The target was a bacterial four-helix bundle protein: MALVKRIYQIIETFPDQEKFGLISQLRRAAVSIPSNIAGGQARHTTREFIQFISNAEGSVAELDTQLTLGIELDYCSGLETADAFELILELRRMLNSLRRKLTISPQ

The starting design was a three-helix minibinder: SAIREALEEFAADIEGILRSPEYARFRSEVRALPSISGEESLFERTRRAIRILLNLIVRILRRTARRLRVLLENL

Predicted complex (target, then binder):
């Protein structure tokens, strides 16, 4: 809760031109991943936490898509984005593992 | 608990990145986009802003991965 609120408060200070387009979509997707994880852990139930994990997984997929688009539009290269894609794969594996642990042993 | 403390430290880490000089530079580049005149094209300035953002994205993702490992180890 606190992390998500603080991040949105910072983003709300941005000019309108920073709220649209590829730059905005990349920033939003990247920040949404940790925001959902933190927001989910602050929830009252395991079921709510699993939902925030699912939201984080969606943000990872969005970031993957937006980075791919950035390469296709020549704003960045495969070499420049290699570290980000490796981390995206790692995050997908860890988020999946976390969901499985919470589903098998809900508390 | 250890999990709550890890998430609160993570929130501080992300806020620190968003308030960093590097993020301020990214915002300055984006703010300049509508005022472009002279020799540099909108495409080139957008590309420069995205390259700075890429560095920030990698930093965010690395921190997220580190904190996720802590969460997994405590489950």
């Amino acid at each position: 809760m606190a992390l998500v609120k603080r991040i949105y408060q910072i983003i709300e200070t941005f000019p309108d031109q920073e709220k649209f387009g590829l730059i905005s979509q990349l920033r939003r997707a990247a920040v949404s991943i940790p925001s959902n994880i933190a927001g989910g852990q602050a929830r009252h139930t395991t079921r709510e936490f699993i939902q925030f994990i699912s939201n984080a997984e969606g943000s990872v997929a969005e970031l993957d898509t937006q980075l791919t688009l950035g390469i296709e539009l020549d704003y960045c290269s495969g070499l420049e984005t290699a570290d980000a894609f490796e981390l995206i794969l790692e995050l997908r594996r860890m988020l999946n593992s976390l969901r499985r642990k919470l589903t098998i042993s809900p508390q | 608990s250890a999990i709550r403390e890890a998430l609160e430290e993570f929130a501080a880490d992300i806020e620190g990145i968003l308030r960093s000089p590097e993020y301020a530079r990214f915002r300055s580049e984006v703010r300049a986009l509508p005022s472009i005149s002279g020799e540099e094209s909108l495409f080139e300035r957008t590309r420069r802003a995205i390259r700075i953002l890429l560095n920030l994205i990698v930093r965010i993702l690395r921190r997220t991965a580190r904190r996720l490992r802590v969460l997994l180890e405590n489950l």

The site ran along the target's helices, with hydrophobic Ile23, Leu26, Ala30, Leu63, Leu87 and Leu91 beneath the binder's third helix and acidic Glu80, Asp83 and Glu90 along one edge. The binder's first helix met target Pro34 and Gln41, and its second reached target Phe14. All structures and changes in binding described here were computed, and none was confirmed by measurement. Each variant carried substitutions in the binder and was compared with the baseline, the best design up to that point.

The first variant combined p.Leu7Arg and p.Phe10Met in helix 1, where Leu7 had touched target Gln41 and Phe10 target Pro34. Versus the baseline, it was predicted to bind far better. Arg7 hydrogen-bonded to the backbone of target Ala38 and lay against Ala38 and Phe49, while Met10 reached target Ile37 as well as Pro34. Long, flexible side chains may have suited this surface, although neither was tested alone. Both were carried forward.

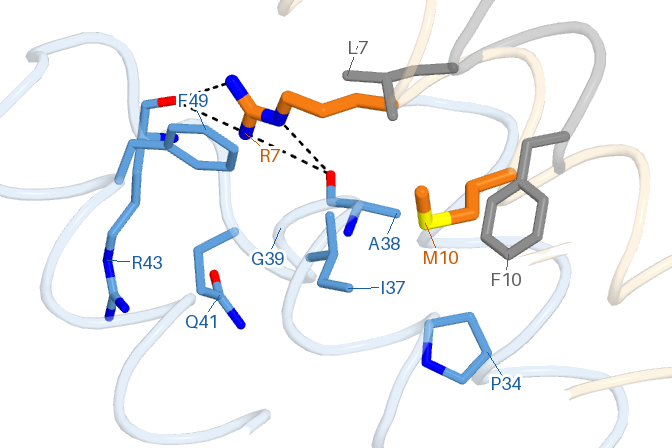
Substitutions p.Leu7Arg and p.Phe10Met near target Pro34, Ile37, Ala38 and Phe49, with old side chains gray, new ones orange and target residues blue. Here and below, any dashes link polar atoms that lie close in one sampled model; the discussion ignores those that don't recur across predictions.

Next came p.Pro34Lys in helix 2 and p.Leu54Ile in helix 3. Binder Pro34 had grazed target Lys19, and Leu54 had rested on target Thr81. The variant was expected to bind less avidly than the baseline. Ile54 shifted to target Cys76 and Lys34 found no lasting partner. A positive charge near target Lys19 may have been unfavorable.

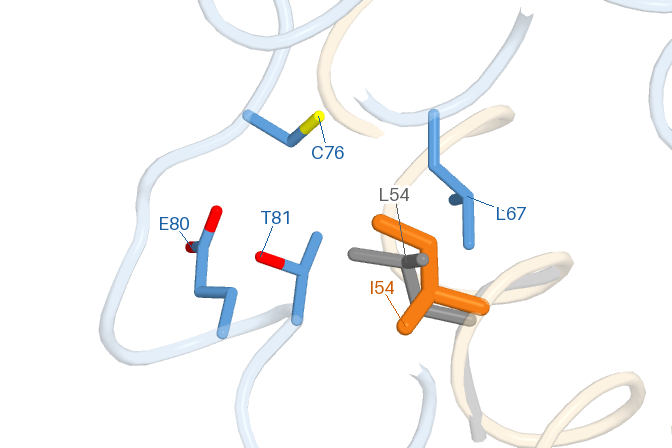
Substitution p.Leu54Ile near target Cys76 and Thr81.

Substitutions p.Phe26Tyr, p.Ile50Arg, p.Ile57Leu and p.Leu71Ile followed. Phe26 and Ile50 had shared target Ile23, Ile57 had covered target Leu26, Ala30 and Leu63, and Leu71 had met target Leu98. Predicted binding trailed far behind the baseline. Tyr26 and Arg50 disengaged, and Leu57 lost target Leu26. Placing a charge against the hydrophobic patch at binder position 50 was a plausible cause.

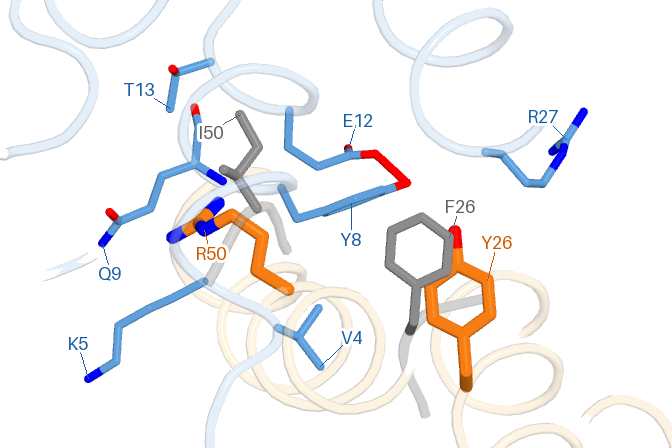
Substitutions p.Ile50Arg and p.Phe26Tyr with target Tyr8, Glu12 and Arg27.

Another variant carried p.Ile3Thr, p.Ile50Met, p.Val58Leu and p.Ala65Gln. On the target, Ile3 had touched Phe49; Ile50 had touched Leu22, Ile23 and Tyr75; Val58 had met Asp83 and Ala84; and Ala65 had skimmed Glu90. In the model, it greatly underperformed the baseline. Gln65 gained a hydrogen bond to target Glu90, but Thr3 lost target Phe49 and Met50 traded target Leu22 and Ile23 for Leu26. The polar gain apparently could not offset the disturbed packing.

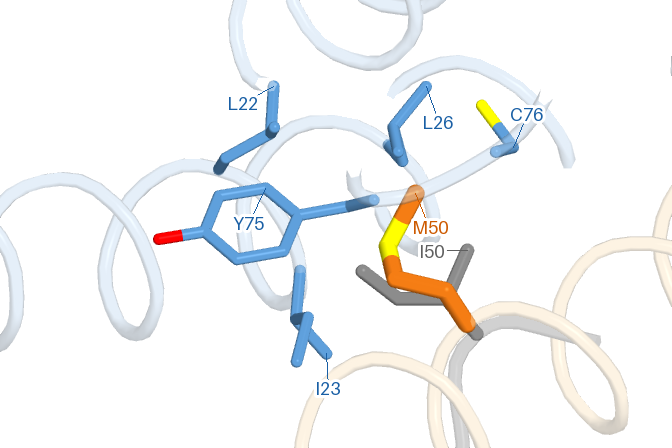
Substitution p.Ile50Met among target Leu22, Ile23, Leu26 and Tyr75.

In helix 2, p.Leu33Ala and p.Pro34Lys replaced residues that had leaned on target Phe20 and brushed Lys19, respectively. Computed binding was judged far worse. Both new residues touched Phe20, but contacts with target Leu3, Phe14 and the Asp74 backbone were lost elsewhere. Removing a leucine and a rigid proline may have changed how the binder sat.

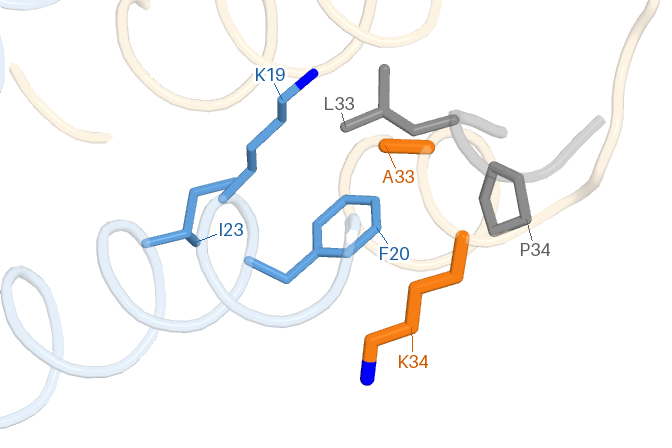
Substitutions p.Leu33Ala and p.Pro34Lys near target Lys19 and Phe20.

The pair p.Leu18Ile and p.Thr64Phe altered a leucine lying on target Ile10 and Ile11 and a threonine lying on target Pro34 and Leu91. Versus the baseline, it was predicted to bind far worse. Phe64 reached additional target residues, Ile33, Ile37 and Leu95, yet Ile18 lost its hold and binder Met10 left target Pro34. The large ring may have gained its contacts by crowding its neighbors.

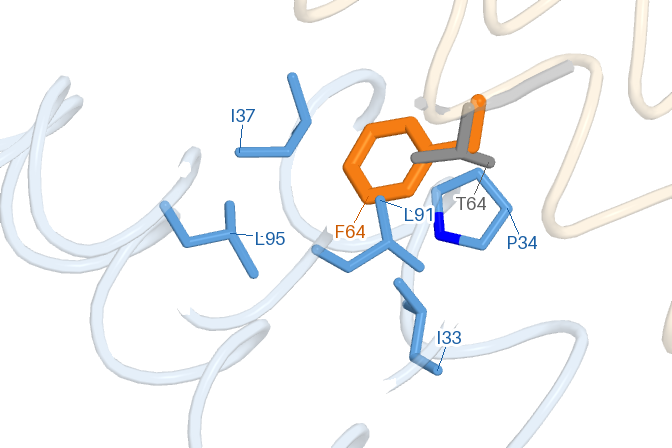
Substitution p.Thr64Phe among target Ile33, Pro34, Ile37 and Leu91.

Substitutions p.Ile3Ala, p.Leu18Lys, p.Arg51Met and p.Leu54Pro changed residues beside target Phe49, Ile10, Glu80 and Thr81, respectively. This binder was expected to bind far less avidly than the baseline. It could not be placed reliably on the target, so its contacts were unknown. Proline, which lacks the backbone hydrogen needed within a helix, probably disrupted helix 3.

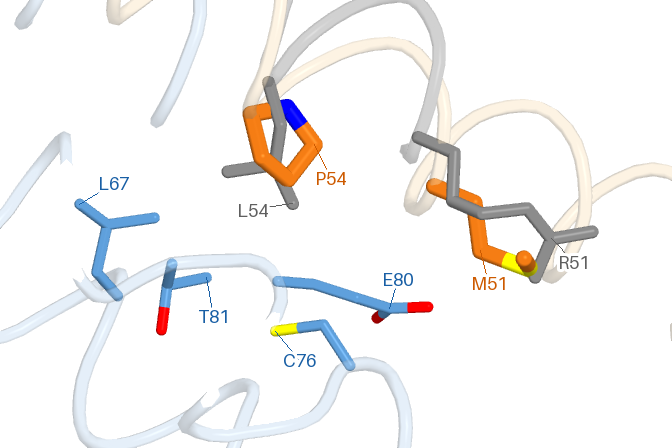
Substitutions p.Leu54Pro and p.Arg51Met with target Cys76, Glu80 and Thr81.

Helix 3 then received p.Leu42Gln, p.Glu44Arg, p.Leu54Ile and p.Arg67Phe. Of the old residues, only Leu54 had held a steady contact, with target Thr81. Predicted binding surpassed that of the baseline. Gln42 met target Phe20, Ile54 spanned target Cys76 and Thr81, and Phe67 covered target Ile37 and Gln41, while Arg44 stayed free. Broader packing probably helped, though no single substitution could be credited, and Ile54 had already appeared in a losing variant. All four entered the baseline.

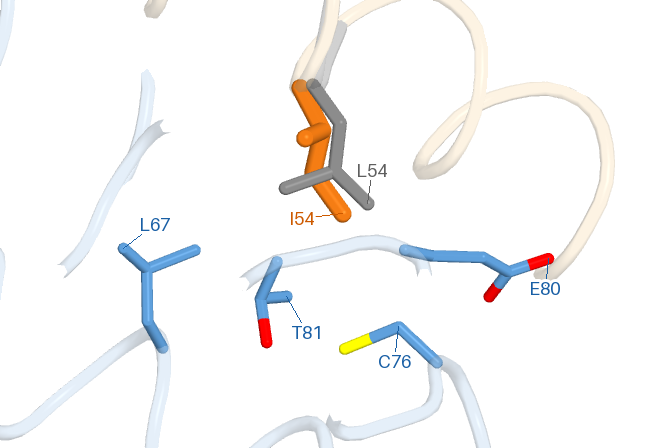
Substitution p.Leu54Ile beside target Leu67, Cys76, Glu80 and Thr81.

Substitutions p.Phe26Val, p.Leu53Asn, p.Ile57Pro and p.Leu61Glu replaced residues that together had covered the middle of the target site, including Ile23, Leu26, Leu63 and Leu91. The modelled variant fell far short of the baseline and had no dependable bound arrangement. A helix-breaking proline, with an amide and a charge facing hydrophobic surface, offered a likely explanation.

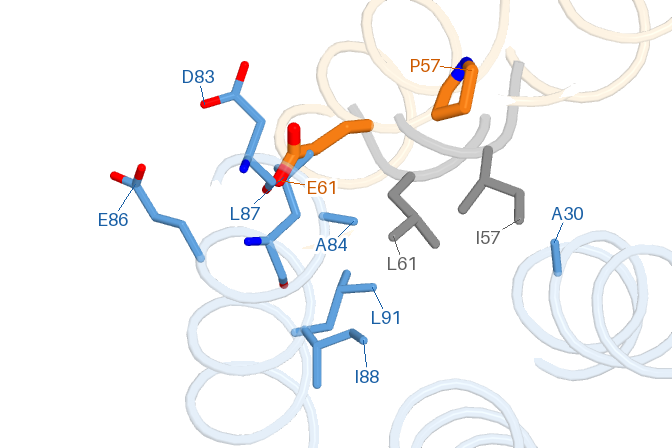
Substitutions p.Leu61Glu and p.Ile57Pro, laid onto the earlier design's pose, near target Ala30, Leu87 and Leu91.

With p.Met10Trp and p.Tyr23Glu, the changes fell on a methionine touching target Pro34 and a tyrosine grazing target Ile11, Phe14 and Arg27. Computed binding was judged about equivalent, and the baseline stood. Trp10 spread over target Leu3, Pro34, Ile37 and Ala38, and Glu23 formed a salt bridge with target Arg27. Contacts lost by binder Ile3, Ile14 and Ile57 may have cancelled these gains.

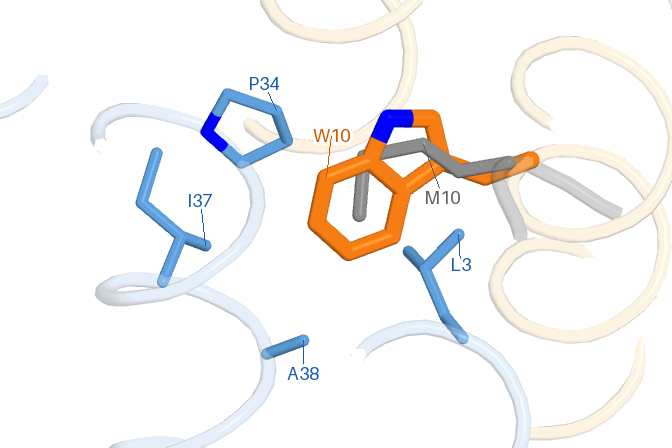
Substitution p.Met10Trp among target Leu3, Pro34, Ile37 and Ala38.

The next pair was p.Phe43Val and p.Leu68Ile. Phe43 had lain on target Asp74 and Tyr75, and Leu68 on target Ile37, Met94 and Leu95. Versus the baseline, it was predicted to bind about equally well and was not kept. Ile68 preserved the leucine's partners, whereas Val43 disengaged, suggesting that the ring at position 43 had contributed little.

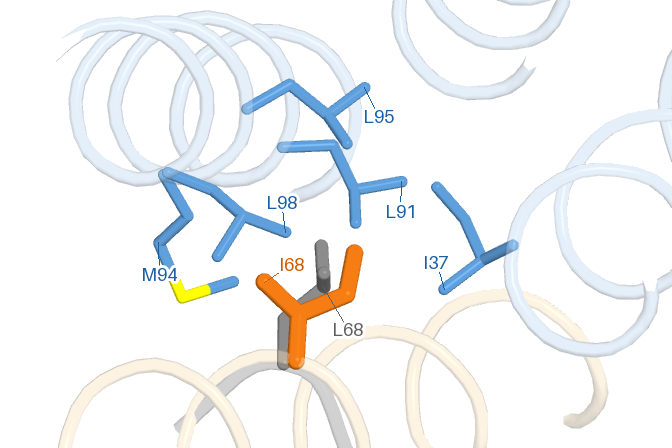
Substitution p.Leu68Ile near target Ile37, Met94 and Leu95.

Substitutions p.Val30Thr and p.Ala49Leu both lay near target Ile23, which Ala49 had only brushed and Val30 had contacted along with target Phe14. The variant was expected to bind far less avidly than the baseline. Leu49 reached Ile23, but Thr30 came away and binder Phe26 lost target Phe14. A hydroxyl in this nonpolar cluster, extra bulk beside it, or both may have been responsible.

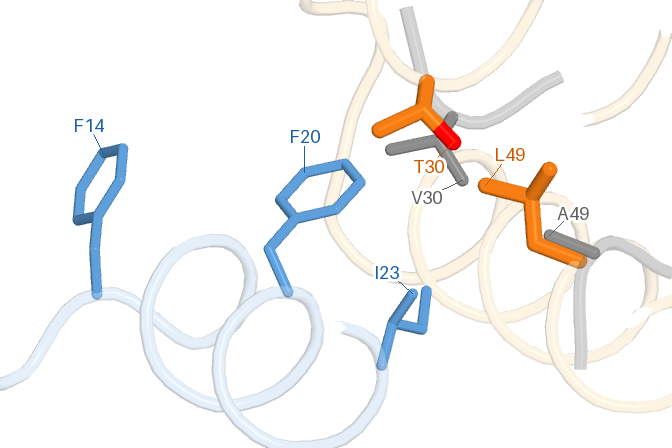
Substitutions p.Val30Thr and p.Ala49Leu near target Phe14, Phe20 and Ile23.

In the variant with p.Ile14Glu and p.Ala65Tyr, the old isoleucine had touched target Pro34 and the alanine had skimmed target Glu90, Leu91 and Met94. Predicted binding trailed the baseline by a wide margin. Tyr65 settled on Glu90 and Met94, while Glu14 turned to target Met1 and Leu3, and binder Glu15 lost its salt bridge to target Arg6. The new charge probably unseated helix 1.

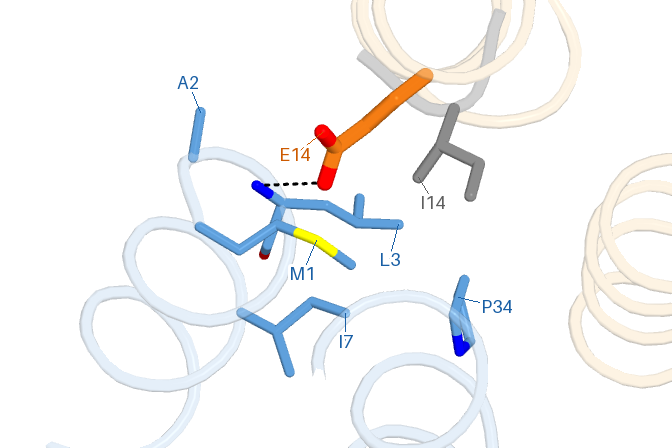
Substitution p.Ile14Glu near target Met1, Leu3, Ile7 and Pro34.

Then came p.Pro34Tyr and p.Arg62Leu. Binder Pro34 had contacted target Gln17 and Phe20, while Arg62 had paired with target Asp83 and rested on Leu87. In the model, this binder roughly matched the baseline, which was retained. Tyr34 met target Pro15 and Gln17, and Leu62 kept Leu87. The lost salt bridge was perhaps dispensable, or else offset by the tyrosine.

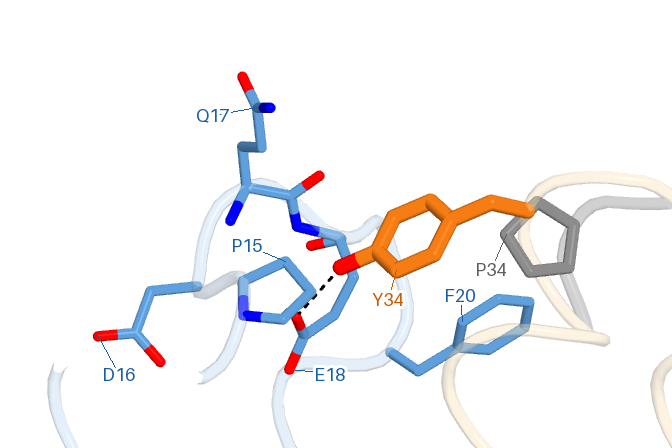
Substitution p.Pro34Tyr near target Pro15, Gln17 and Phe20.

Substitutions p.Ala11Phe, p.Arg31Met, p.Arg47Phe and p.Ile57Val changed residues whose target partners had included Leu3, Pro15, Tyr75 and Leu26, respectively. Computed binding was judged worse. Phe11 moved to target Ala38 and Phe47 kept Tyr75, but Met31 lost Pro15 and Val57 no longer reached Leu26. Shortening a central side chain may have contributed.

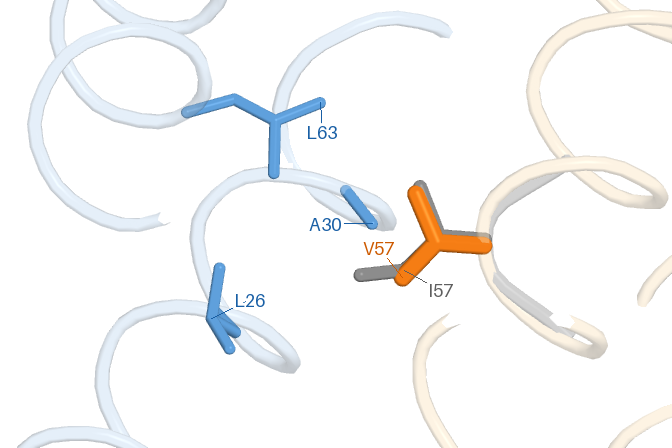
Substitution p.Ile57Val among target Leu26, Ala30 and Leu63.

Another combination was p.Arg31Lys, p.Leu61Ser, p.Ala65Pro and p.Arg69Tyr. Arg31 had touched target Pro15, Leu61 had nestled among target Leu63, Leu87 and Leu91, and Ala65 had grazed target Glu90, the salt-bridge partner of Arg69. Versus the baseline, it was predicted to bind far worse, and no trustworthy complex emerged. Losing a central leucine and putting proline into helix 3 were both plausible causes.

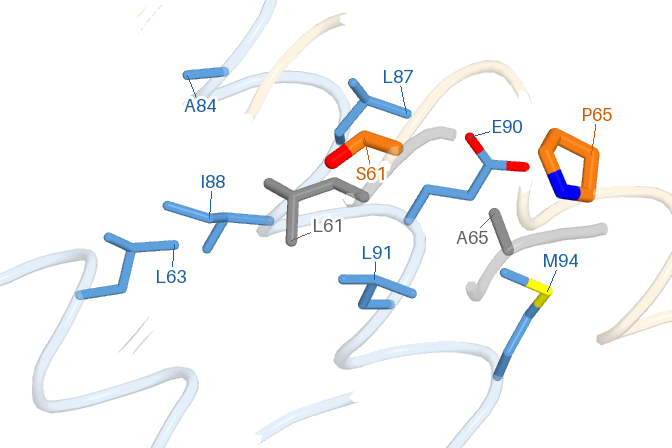
Substitutions p.Leu61Ser and p.Ala65Pro, laid onto the earlier design's pose, near target Leu63, Leu87, Glu90 and Leu91.

Substitutions p.Phe26Tyr, p.Ile50Thr, p.Val58Gly and p.Ala65Pro were made together. Phe26 and Ile50 had flanked target Ile23, Val58 had covered target Asp83, Ala84 and Leu87, and Ala65 had lain near target Glu90. The variant was expected to bind far less avidly than the baseline. Pro65 contacted the target, but Tyr26 lost target Phe14, Thr50 lost target Leu22 and Ile23, and Gly58 scarcely reached Leu87. Thinner packing and a less stable helix probably acted together.

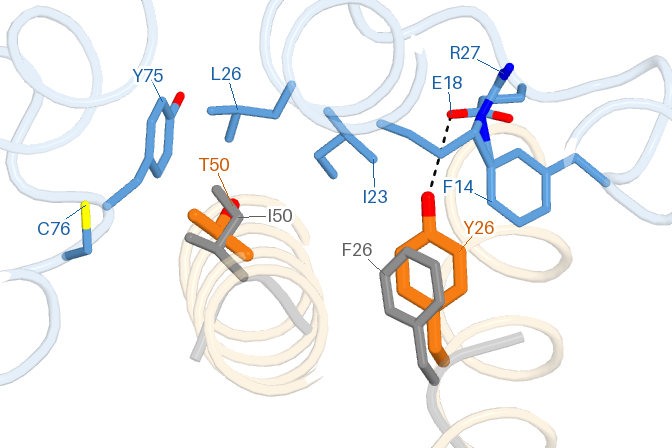
Substitutions p.Ile50Thr and p.Phe26Tyr near target Phe14, Ile23, Tyr75 and Cys76.

A variant with p.Glu15Gln, p.Arg31Ile, p.Leu53Val and p.Leu71Ser involved all three helices. On the target, Glu15 had paired with Arg6; Arg31 had touched Pro15; Leu53 had covered Ile23, Leu26 and Arg27; and Leu71 had met Gln41 and Leu98. Predicted binding lagged far behind the baseline. Val53 retained only target Leu26 and the other new residues made no lasting contact, so the penalty may have been shared.

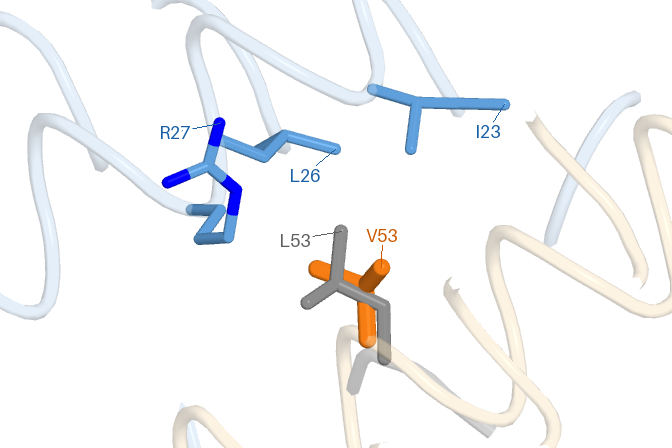
Substitution p.Leu53Val near target Ile23, Leu26 and Arg27.

The best design overall carried p.Leu7Arg, p.Phe10Met, p.Leu42Gln, p.Glu44Arg, p.Leu54Ile and p.Arg67Phe. It was predicted to bind far better than the start, with a confidently modelled interface.

Its sequence was: SAIREAREEMAADIEGILRSPEYARFRSEVRALPSISGEESQFRRTRRAIRILINLIVRILRRTARFLRVLLENL

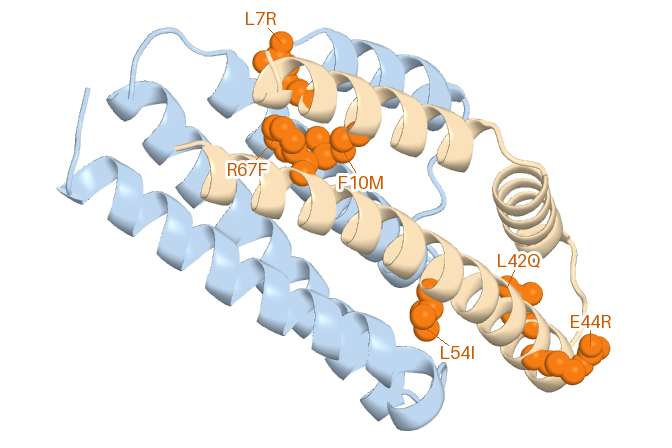
The final complex, with the target pale blue, the binder pale orange and side chains that differ from the start as orange spheres.

The predictions favored an unbroken third helix presenting aliphatic side chains at binder positions 50, 53, 54, 57, 58, 61 and 68 to the target's hydrophobic face. Nonpolar binder residues Ile14, Leu18, Phe26 and Val30 supported it from the other helices. Predicted gains came with wider coverage around target Ile37, Ala38 and Gln41, through a hydrogen-bonding Arg7, a flexible Met10 and an aromatic Phe67 in the binder, although these were only tested alongside other substitutions. Binder Glu15, Arg51, Arg62 and Arg69 complemented charges at the rim.

Positions 43 and 62 appeared tolerant, and positions 10 and 68 accepted other hydrophobic residues. The predictions disfavored combinations that put proline or glycine within helix 3, placed polar or shortened side chains on the hydrophobic face, or added bulk at positions 49, 64 or 65. New contacts tended to accompany better predicted binding only when the existing packing largely survived.